# Side-chain replacements in an antibody Fv directed at nitrogen regulatory protein P-II

The starting design was an antibody Fv modelled against strands, loops and a helical segment of nitrogen regulatory protein P-II from *Mycobacterium tuberculosis*. Nothing was measured experimentally: all structures and binding effects were computational predictions.

Target: MKLITAIVKPFTLDDVKTSLEDAGVLGMTVSEIQGYGRQKGHTEVYRGAEYSVDFVPKVRIEVVVDDSIVDKVVDSIVRAARTGKIGDGKVWVSPVDTIVRVRTGERGHDAL

Starting design, numbered sequentially along each chain: VH: EVTLKESGPALVKPTQTLTLTCTFSGFSLSKMFVSVGWIRQPPGKALEWLANINYSDTKYYNPSLKNRLTISKDTSKNQVVLTMTNMDPVDTATYYCARIYLPIDDVWGQGTMVTVSS VL: DIQMTQSPSSLSASVGDRVTITCLASEDIDDYLAWYQQKPGKAPKLLIYAADKLQSGVPSRFSGSGSGTDYTLTISSLQPEDFATYYCQQLYRYPATFGGGTKVEIK

Backbone model:
């Protein structure tokens, strides 16, 4: 089992969701985050509090998939999220030692 | 159908505090990636962003006005409230609220004109 | 703050003309840009998001292009209902600044 994590531009989320659904991935979690990008040129400090005006809106997508489809799912995310520009984001893969469906107690592949 | 409507006083005296309420329907501010924000437009002039509040109660303010602005929400009433202190005649404008989805202002209220004069 | 310089401030055109409006950002905004149309006495209406994506219900004669700091709104064949003021807005980082506007008038 692998966890696929993607950080993408917010306005590509609907395209990524559609691409994942077409690849047979129905379970995903998404979160709104602030990304620290390559365009960091300034940090503002105001009255002892640090502002970072370099943070930009991003979306984090997380899916757990079987090892057999990892490359397919990664390719689906990358294709849907690509604009060809610096801020397109990143996808990475992490091992998952144990997964359990909370409702049923099912483990491993059966928990998907 | 998503709608937003601004309400508040049409006339405010200098130094007074303005309170504006945005009442919306057709969406929930509890939904992820959804925000409500305020924008103003002085007569014949460009749009100026004021403040946003998101579904998780994170707030963003225009730095040039941040000491004067307070934004809050009541999700159960579908309302967002903007408070602006120490009003001045230069703050005379039409004030809009808008739904923001994936940082885009995709639906706007009709606006409410606020005049600041003695 | 990211400054948005919009040009021209006004233009006159005839029905059927191709109209081009430019928005320059003071720094790279990576396609975090929206275009709005505003008719007198009305709220702004979203036309284009993510620099080049057409909002649902907006006629296909509207298009957006550009990248980095240079962005363009194009109306391929101007219609009578397109006489309005147009604004760009960057959404890259707060404050989410607007351009100064471009008034499109009938010739």
């Amino acid at each position: 089992m692998k966890l696929i994590t993607a950080i993408v531009k917010p306005f590509t989320l609907d395209d990524v969701k559609t691409s994942l659904e077409d690849a047979g991935v129905l379970g995903m979690t998404v979160s709104e985050i602030q990304g620290y990008g390559r365009q960091k040129g300034h940090t503002e400090v105001y009255r002892g509090a640090e502002y970072s005006v370099d943070f930009v809106p991003k979306v984090r997508i997380e899916v757990v998939v079987d090892d057999s489809i990892v490359d397919k799912v990664v390719d689906s995310i990358v294709r849907a999220a690509r604009t060809g520009k610096i801020g397109d984001g990143k996808v990475w893969v992490s091992p998952v030692d144990t997964i359990v469906r909370v409702r049923t107690g099912e483990r491993g592949h059966d928990a998907l | 159908e998503v709608t937003l409507k601004e309400s508040g006083p049409a006339l405010v005296k200098p130094t007074q505090t303005l309170t504006l309420t945005c009442t919306f329907s057709g969406f929930s501010l509890s939904k992820m990636f959804v925000s409500v924000g305020w924008i103003r437009q002085p007569p014949g002039k460009a749009l100026e962003w004021l403040a946003n509040i998101n579904y998780s109660d994170t707030k963003y303010y225009n730095p040039s006005l941040k000491n004067r602005l307070t934004i809050s929400k009541d999700t159960s009433k579908n309302q967002v409230v903007l408070t602006m202190t120490n009003m001045d005649p230069v703050d005379t404008a039409t004030y809009y609220c808008a739904r923001i989805y994936l940082p885009i202002d995709d639906v706007w209220g009709q606006g409410t004109m606020v005049t600041v004069s003695s | 703050d990211i400054q948005m310089t919009q040009s021209p401030s006004s233009l006159s055109a005839s029905v059927g003309d191709r109209v081009t409006i430019t928005c320059l950002a003071s720094e790279d905004i990576d396609d975090y840009l929206a275009w709005y149309q505003q008719k007198p006495g009305k709220a702004p209406k979203l036309l284009i998001y993510a620099a080049d994506k057409l909002q649902s219900g907006v006629p296909s004669r509207f298009s957006g292009s550009g990248s980095g700091t240079d962005y363009t709104l194009t109306i391929s064949s101007l219609q009578p209902e397109d006489f309005a003021t147009y604004y760009c807005q960057q959404l890259y980082r707060y404050p989410a600044t607007f351009g100064g506007g471009t008034k499109v008038e009938i010739k």

Heavy-chain Phe33, Leu102 and Pro103 covered a largely nonpolar patch around target Pro10 and Leu13. Light-chain Tyr32 lay against target Lys9, Pro10, Phe11 and Pro57, while light-chain Asp30 and Asp31 formed salt bridges with target Lys9 and Lys85, respectively.

## 1. Heavy-chain Met32Leu

With Met32Leu in CDR-H1, the binder was predicted to bind much as before. Methionine only grazed target Val30 and Ser31, and leucine grazed Val30 alone, suggesting that little depended on either side chain. Methionine was retained.

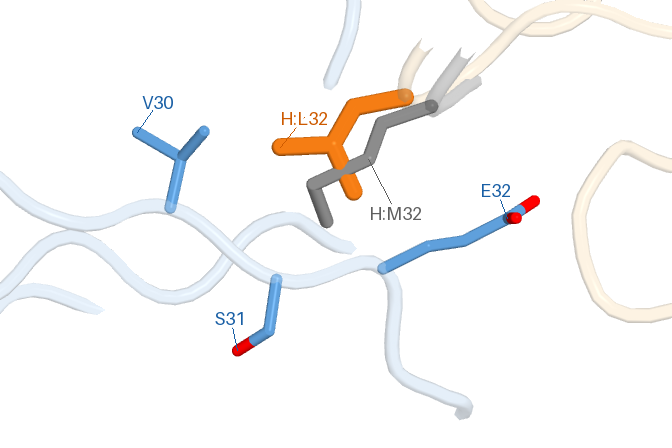
Heavy-chain Met32Leu beside target Val30, Ser31 and Glu32, with the old side chain gray, the new one orange and target residues blue. Here and below, any dashes link polar atoms that lie close in one sampled model; the text counts only contacts that most of the models share.

## 2. Heavy-chain Pro103Tyr

In the Pro103Tyr variant, the predicted hold on the target was stronger, and this design became the incumbent. The CDR-H3 proline had reached only target Pro10. Tyrosine also packed against target Glu32 and Pro57 and hydrogen-bonded to Glu32. Its ring and hydroxyl probably suited a surface where two prolines adjoined a carboxylate.

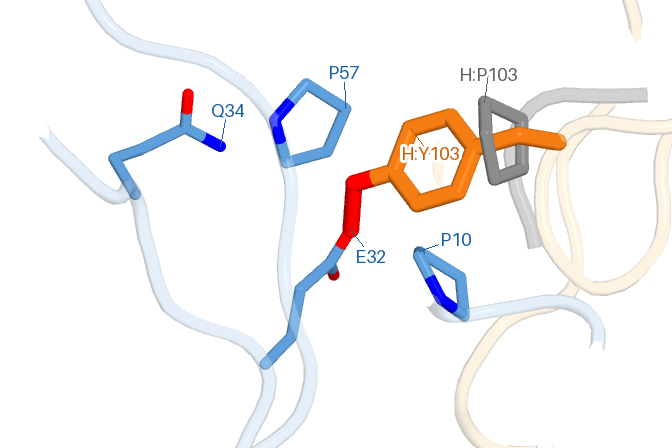
Heavy-chain Pro103Tyr with target Pro10, Glu32, Gln34 and Pro57.

## 3. Heavy-chain Ser35Ala and Asp105Ile

Applied together, Ser35Ala and Asp105Ile were predicted to benefit binding, and both were carried forward. Neither position made steady contact with the target before or after, although light-chain Tyr92 gained packing against target Gln39. The less polar side chains may have influenced loop conformation, but the contacts did not explain the gain, and neither replacement could be credited alone.

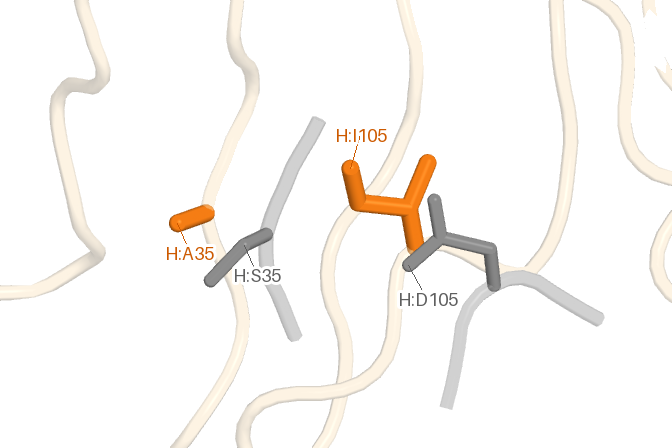
Heavy-chain Ser35Ala and Asp105Ile, with no target residue near enough to be drawn.

## 4. Heavy-chain Tyr61Trp

With Tyr61Trp included, the binder was expected to track the incumbent closely. The CDR-H2 tyrosine had rested on target Arg47, whereas tryptophan found no lasting partner. That contact was perhaps dispensable, or offset by changes such as a new salt bridge between light-chain Asp52 and target Lys85. Tyrosine stayed.

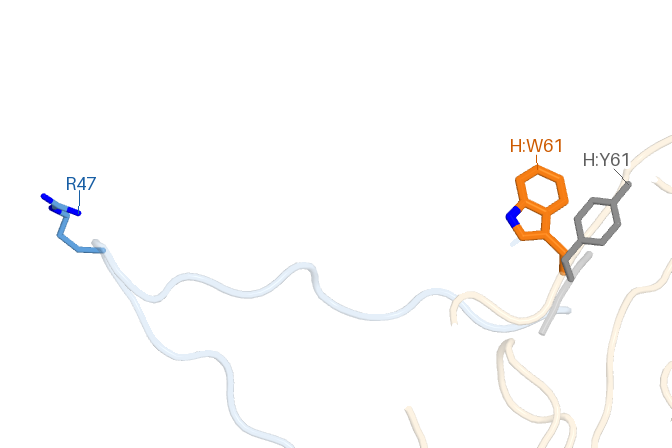
Heavy-chain Tyr61Trp near target Arg47.

## 5. Heavy-chain Tyr103Gly and light-chain Arg93Tyr

Adding heavy-chain Tyr103Gly and light-chain Arg93Tyr made little difference to predicted binding, and neither was kept. Glycine surrendered the contacts with target Pro10, Glu32 and Pro57. The new light-chain tyrosine packed against target Asp54, where arginine had only brushed His42 and Val53. The binder also shifted on the target. Either change might have compensated for the missing ring, so this design did not establish that heavy-chain Tyr103 was dispensable.

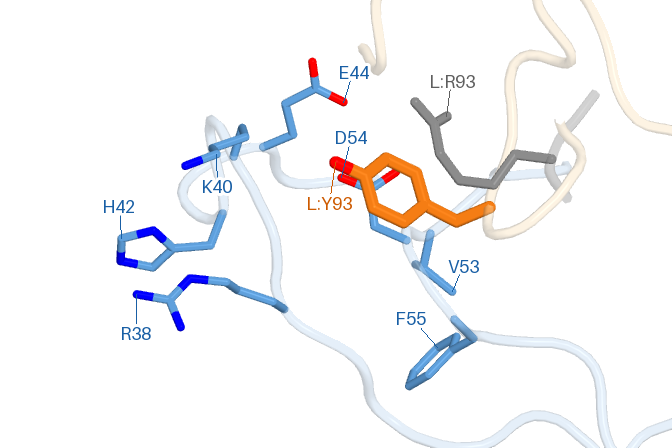
Light-chain Arg93Tyr among target residues including His42, Val53 and Asp54.

## 6. Light-chain Arg93Lys

With Arg93Lys in CDR-L3, the binder was predicted to bind about as avidly as the incumbent, which stood. Unlike the loosely engaged arginine, lysine lay against target Gln39 and Val53 and hydrogen-bonded to the backbone of Lys40 and Val53. The cost of ordering and desolvating a flexible, charged side chain may have cancelled these gains.

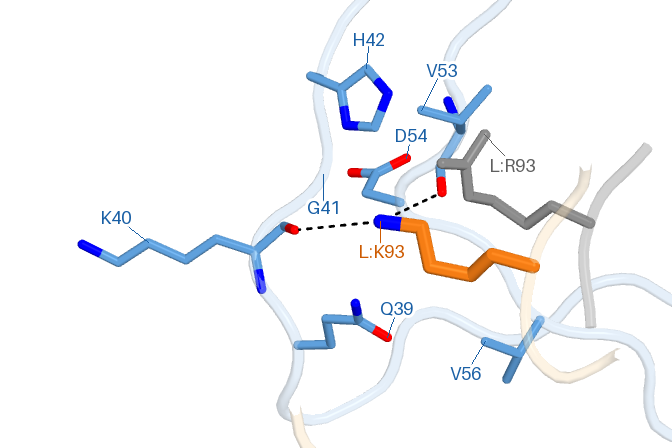
Light-chain Arg93Lys with target Gln39, Lys40, Val53 and their neighbours.

## 7. Heavy-chain Tyr101Asn

In the Tyr101Asn variant, the modelled hold on the target was weaker, so tyrosine was retained. Its hydrogen bond to target Asp14 disappeared, and adjacent heavy-chain Leu102 lost its packing against target Pro10 and Leu13. Asparagine can also donate hydrogen bonds, but was probably too short to reach Asp14 or support this part of CDR-H3.

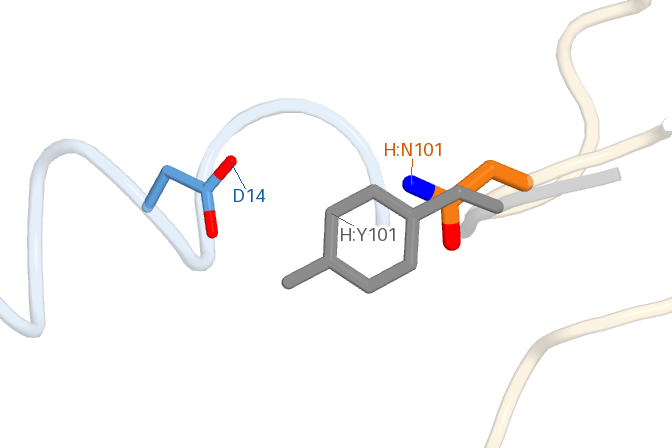
Heavy-chain Tyr101Asn near target Asp14.

## 8. Heavy-chain Tyr103Leu

Applied to the incumbent, Tyr103Leu was predicted to be slightly detrimental and was set aside. Leucine preserved packing against target Pro10 and Pro57 but lost both packing and hydrogen bonding with Glu32. The bond from heavy-chain Tyr101 to target Asp14 also lapsed. Nonpolar bulk apparently supplied only part of what tyrosine offered.

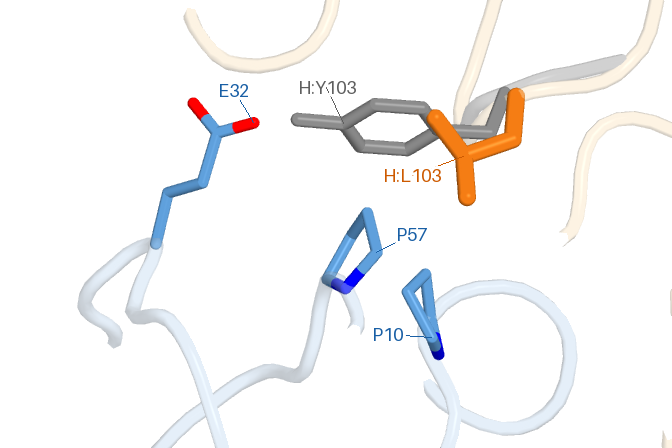
Heavy-chain Tyr103Leu with target Pro10, Glu32 and Pro57.

## 9. Light-chain Asp30Gln

Carrying Asp30Gln in CDR-L1, the binder was expected to roughly match the incumbent. Glutamine kept a backbone hydrogen bond to target Lys9 but gave up the salt bridge there and the contacts with target Gln39. A new hydrogen bond to the backbone of target Ile86 may have balanced these losses. Aspartate remained.

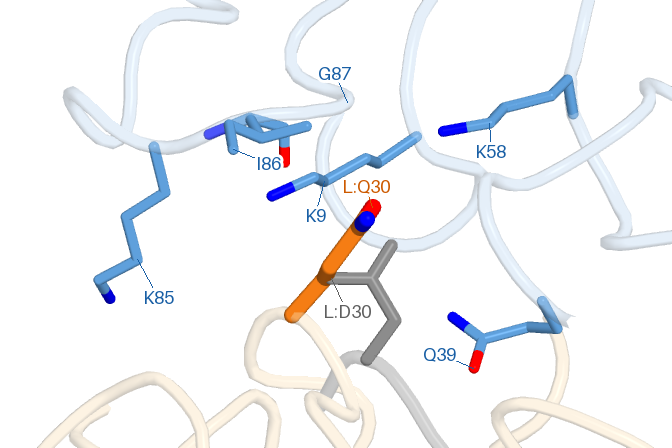
Light-chain Asp30Gln among target residues including Lys9, Gln39 and Ile86.

## 10. Heavy-chain Phe33Ser

Introducing Phe33Ser into CDR-H1 weakened predicted binding, and the incumbent stood. Phenylalanine had covered target Leu13, Val30, Glu32 and Val59. Serine instead hydrogen-bonded to Glu32, while the binder moved and heavy-chain Tyr55 lost its own bond to that glutamate. Polar contacts seemed a poor substitute for burying this mostly hydrophobic patch.

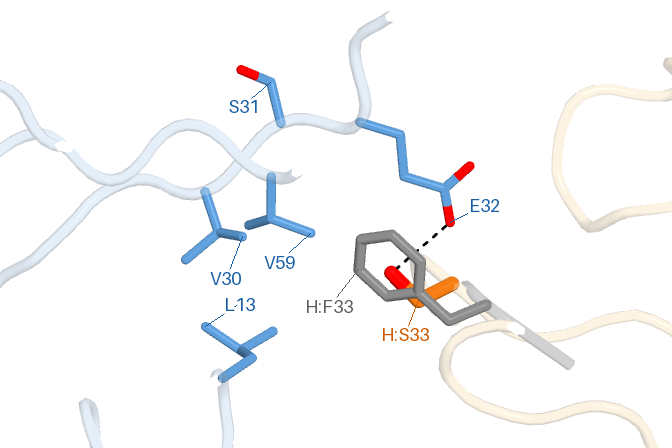
Heavy-chain Phe33Ser with target Leu13, Val30, Ser31, Glu32 and Val59.

## 11. Light-chain Tyr92Ile

With Tyr92Ile in CDR-L3, the binder was predicted to bind more avidly and became the incumbent. Isoleucine retained packing against target Val56 but relinquished tyrosine's hydrogen bond and packing with Gln39. Light-chain Asp30 gained a salt bridge to target Lys58, and light-chain Tyr32 gained packing against target Pro57, each losing a contact with target Lys9. A smaller aliphatic side chain may have suited the valine while letting neighbouring residues resettle.

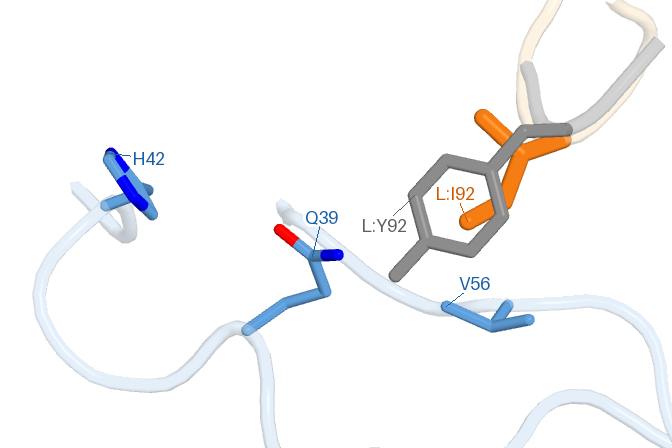
Light-chain Tyr92Ile with target Gln39, His42 and Val56.

## 12. Heavy-chain Tyr103Ile

In the Tyr103Ile variant, the computed hold was weaker, and tyrosine was kept. Isoleucine met target Pro10 and Pro57 but not Glu32, presumably for want of tyrosine's reach and hydroxyl. The salt bridge between light-chain Asp30 and target Lys58 was also lost.

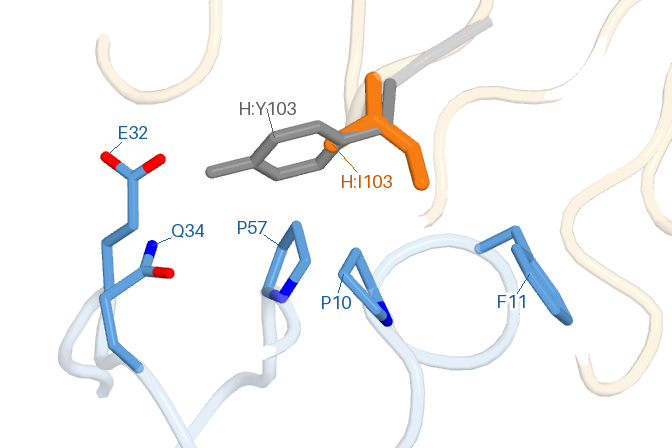
Heavy-chain Tyr103Ile among target residues including Pro10, Glu32 and Pro57.

## 13. Heavy-chain Tyr103Val

Applied to the same incumbent, Tyr103Val was predicted to impair binding and was not adopted. Valine likewise touched both target prolines without engaging Glu32, and the bridge to target Lys58 again disappeared. This reinforced the inference that covering the prolines did not account for tyrosine's whole contribution.

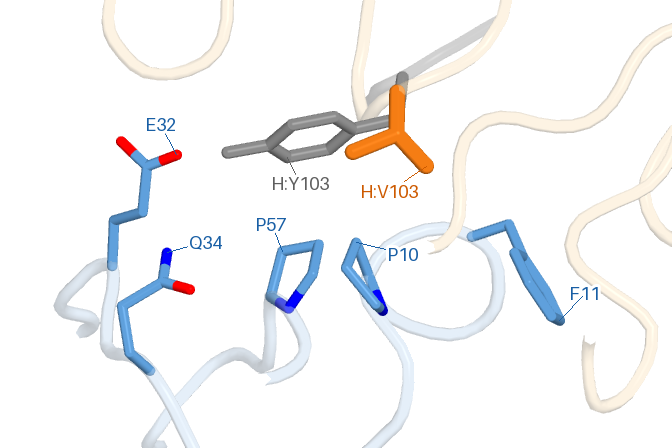
Heavy-chain Tyr103Val with target Pro10, Phe11, Glu32, Gln34 and Pro57.

## 14. Light-chain Asp31Glu

With Asp31Glu included, the binder was expected to stay level with the incumbent. Glutamate still lay against target Lys85, but its salt bridge moved from that residue to Lys9, while light-chain Asp30 lost its bridges to target Lys9 and Lys58. The longer acid seemed to rearrange charge pairing without net benefit, and aspartate was retained.

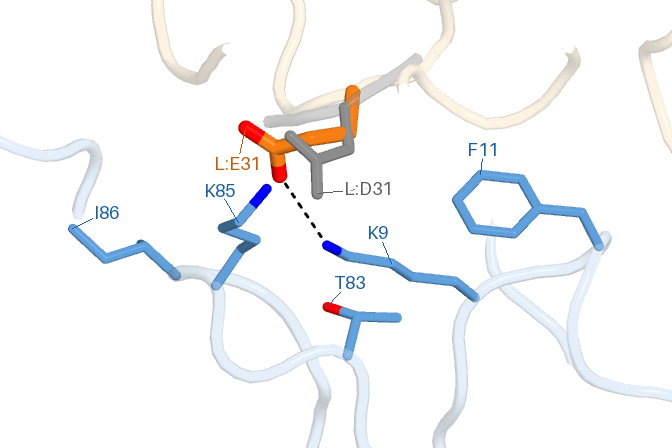
Light-chain Asp31Glu among target residues including Lys9 and Lys85.

## The final design and the target's preferences

The best design overall combined heavy-chain Ser35Ala, Pro103Tyr and Asp105Ile with light-chain Tyr92Ile. It was predicted to bind far better than the starting design, and its interface was modelled with moderate confidence.

Final design: VH: EVTLKESGPALVKPTQTLTLTCTFSGFSLSKMFVAVGWIRQPPGKALEWLANINYSDTKYYNPSLKNRLTISKDTSKNQVVLTMTNMDPVDTATYYCARIYLYIIDVWGQGTMVTVSS VL: DIQMTQSPSSLSASVGDRVTITCLASEDIDDYLAWYQQKPGKAPKLLIYAADKLQSGVPSRFSGSGSGTDYTLTISSLQPEDFATYYCQQLIRYPATFGGGTKVEIK

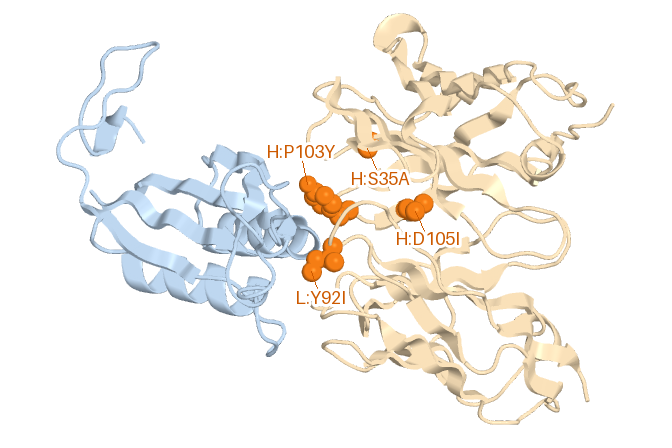
The final complex, with the target pale blue, the binder pale orange and side chains that differ from the start as orange spheres.

The predictions favored a large hydrophobic residue at heavy-chain position 33, covering target Leu13, Val30 and Val59, and tyrosines at heavy-chain positions 101 and 103, reaching target Asp14 and Glu32. They also favored heavy-chain Ala35 and Ile105 as a pair, despite their lack of steady target contact.

In the light chain, they favored isoleucine at position 92 against target Val56. Light-chain Tyr32 covered target Pro10, Phe11 and Pro57, and light-chain Asp30 and Asp31 paired with target lysines, though glutamine and glutamate, respectively, were tolerated. The predictions argued against small polar residues at heavy-chain positions 33 and 101, and against exchanging heavy-chain Tyr103 for a branched aliphatic residue.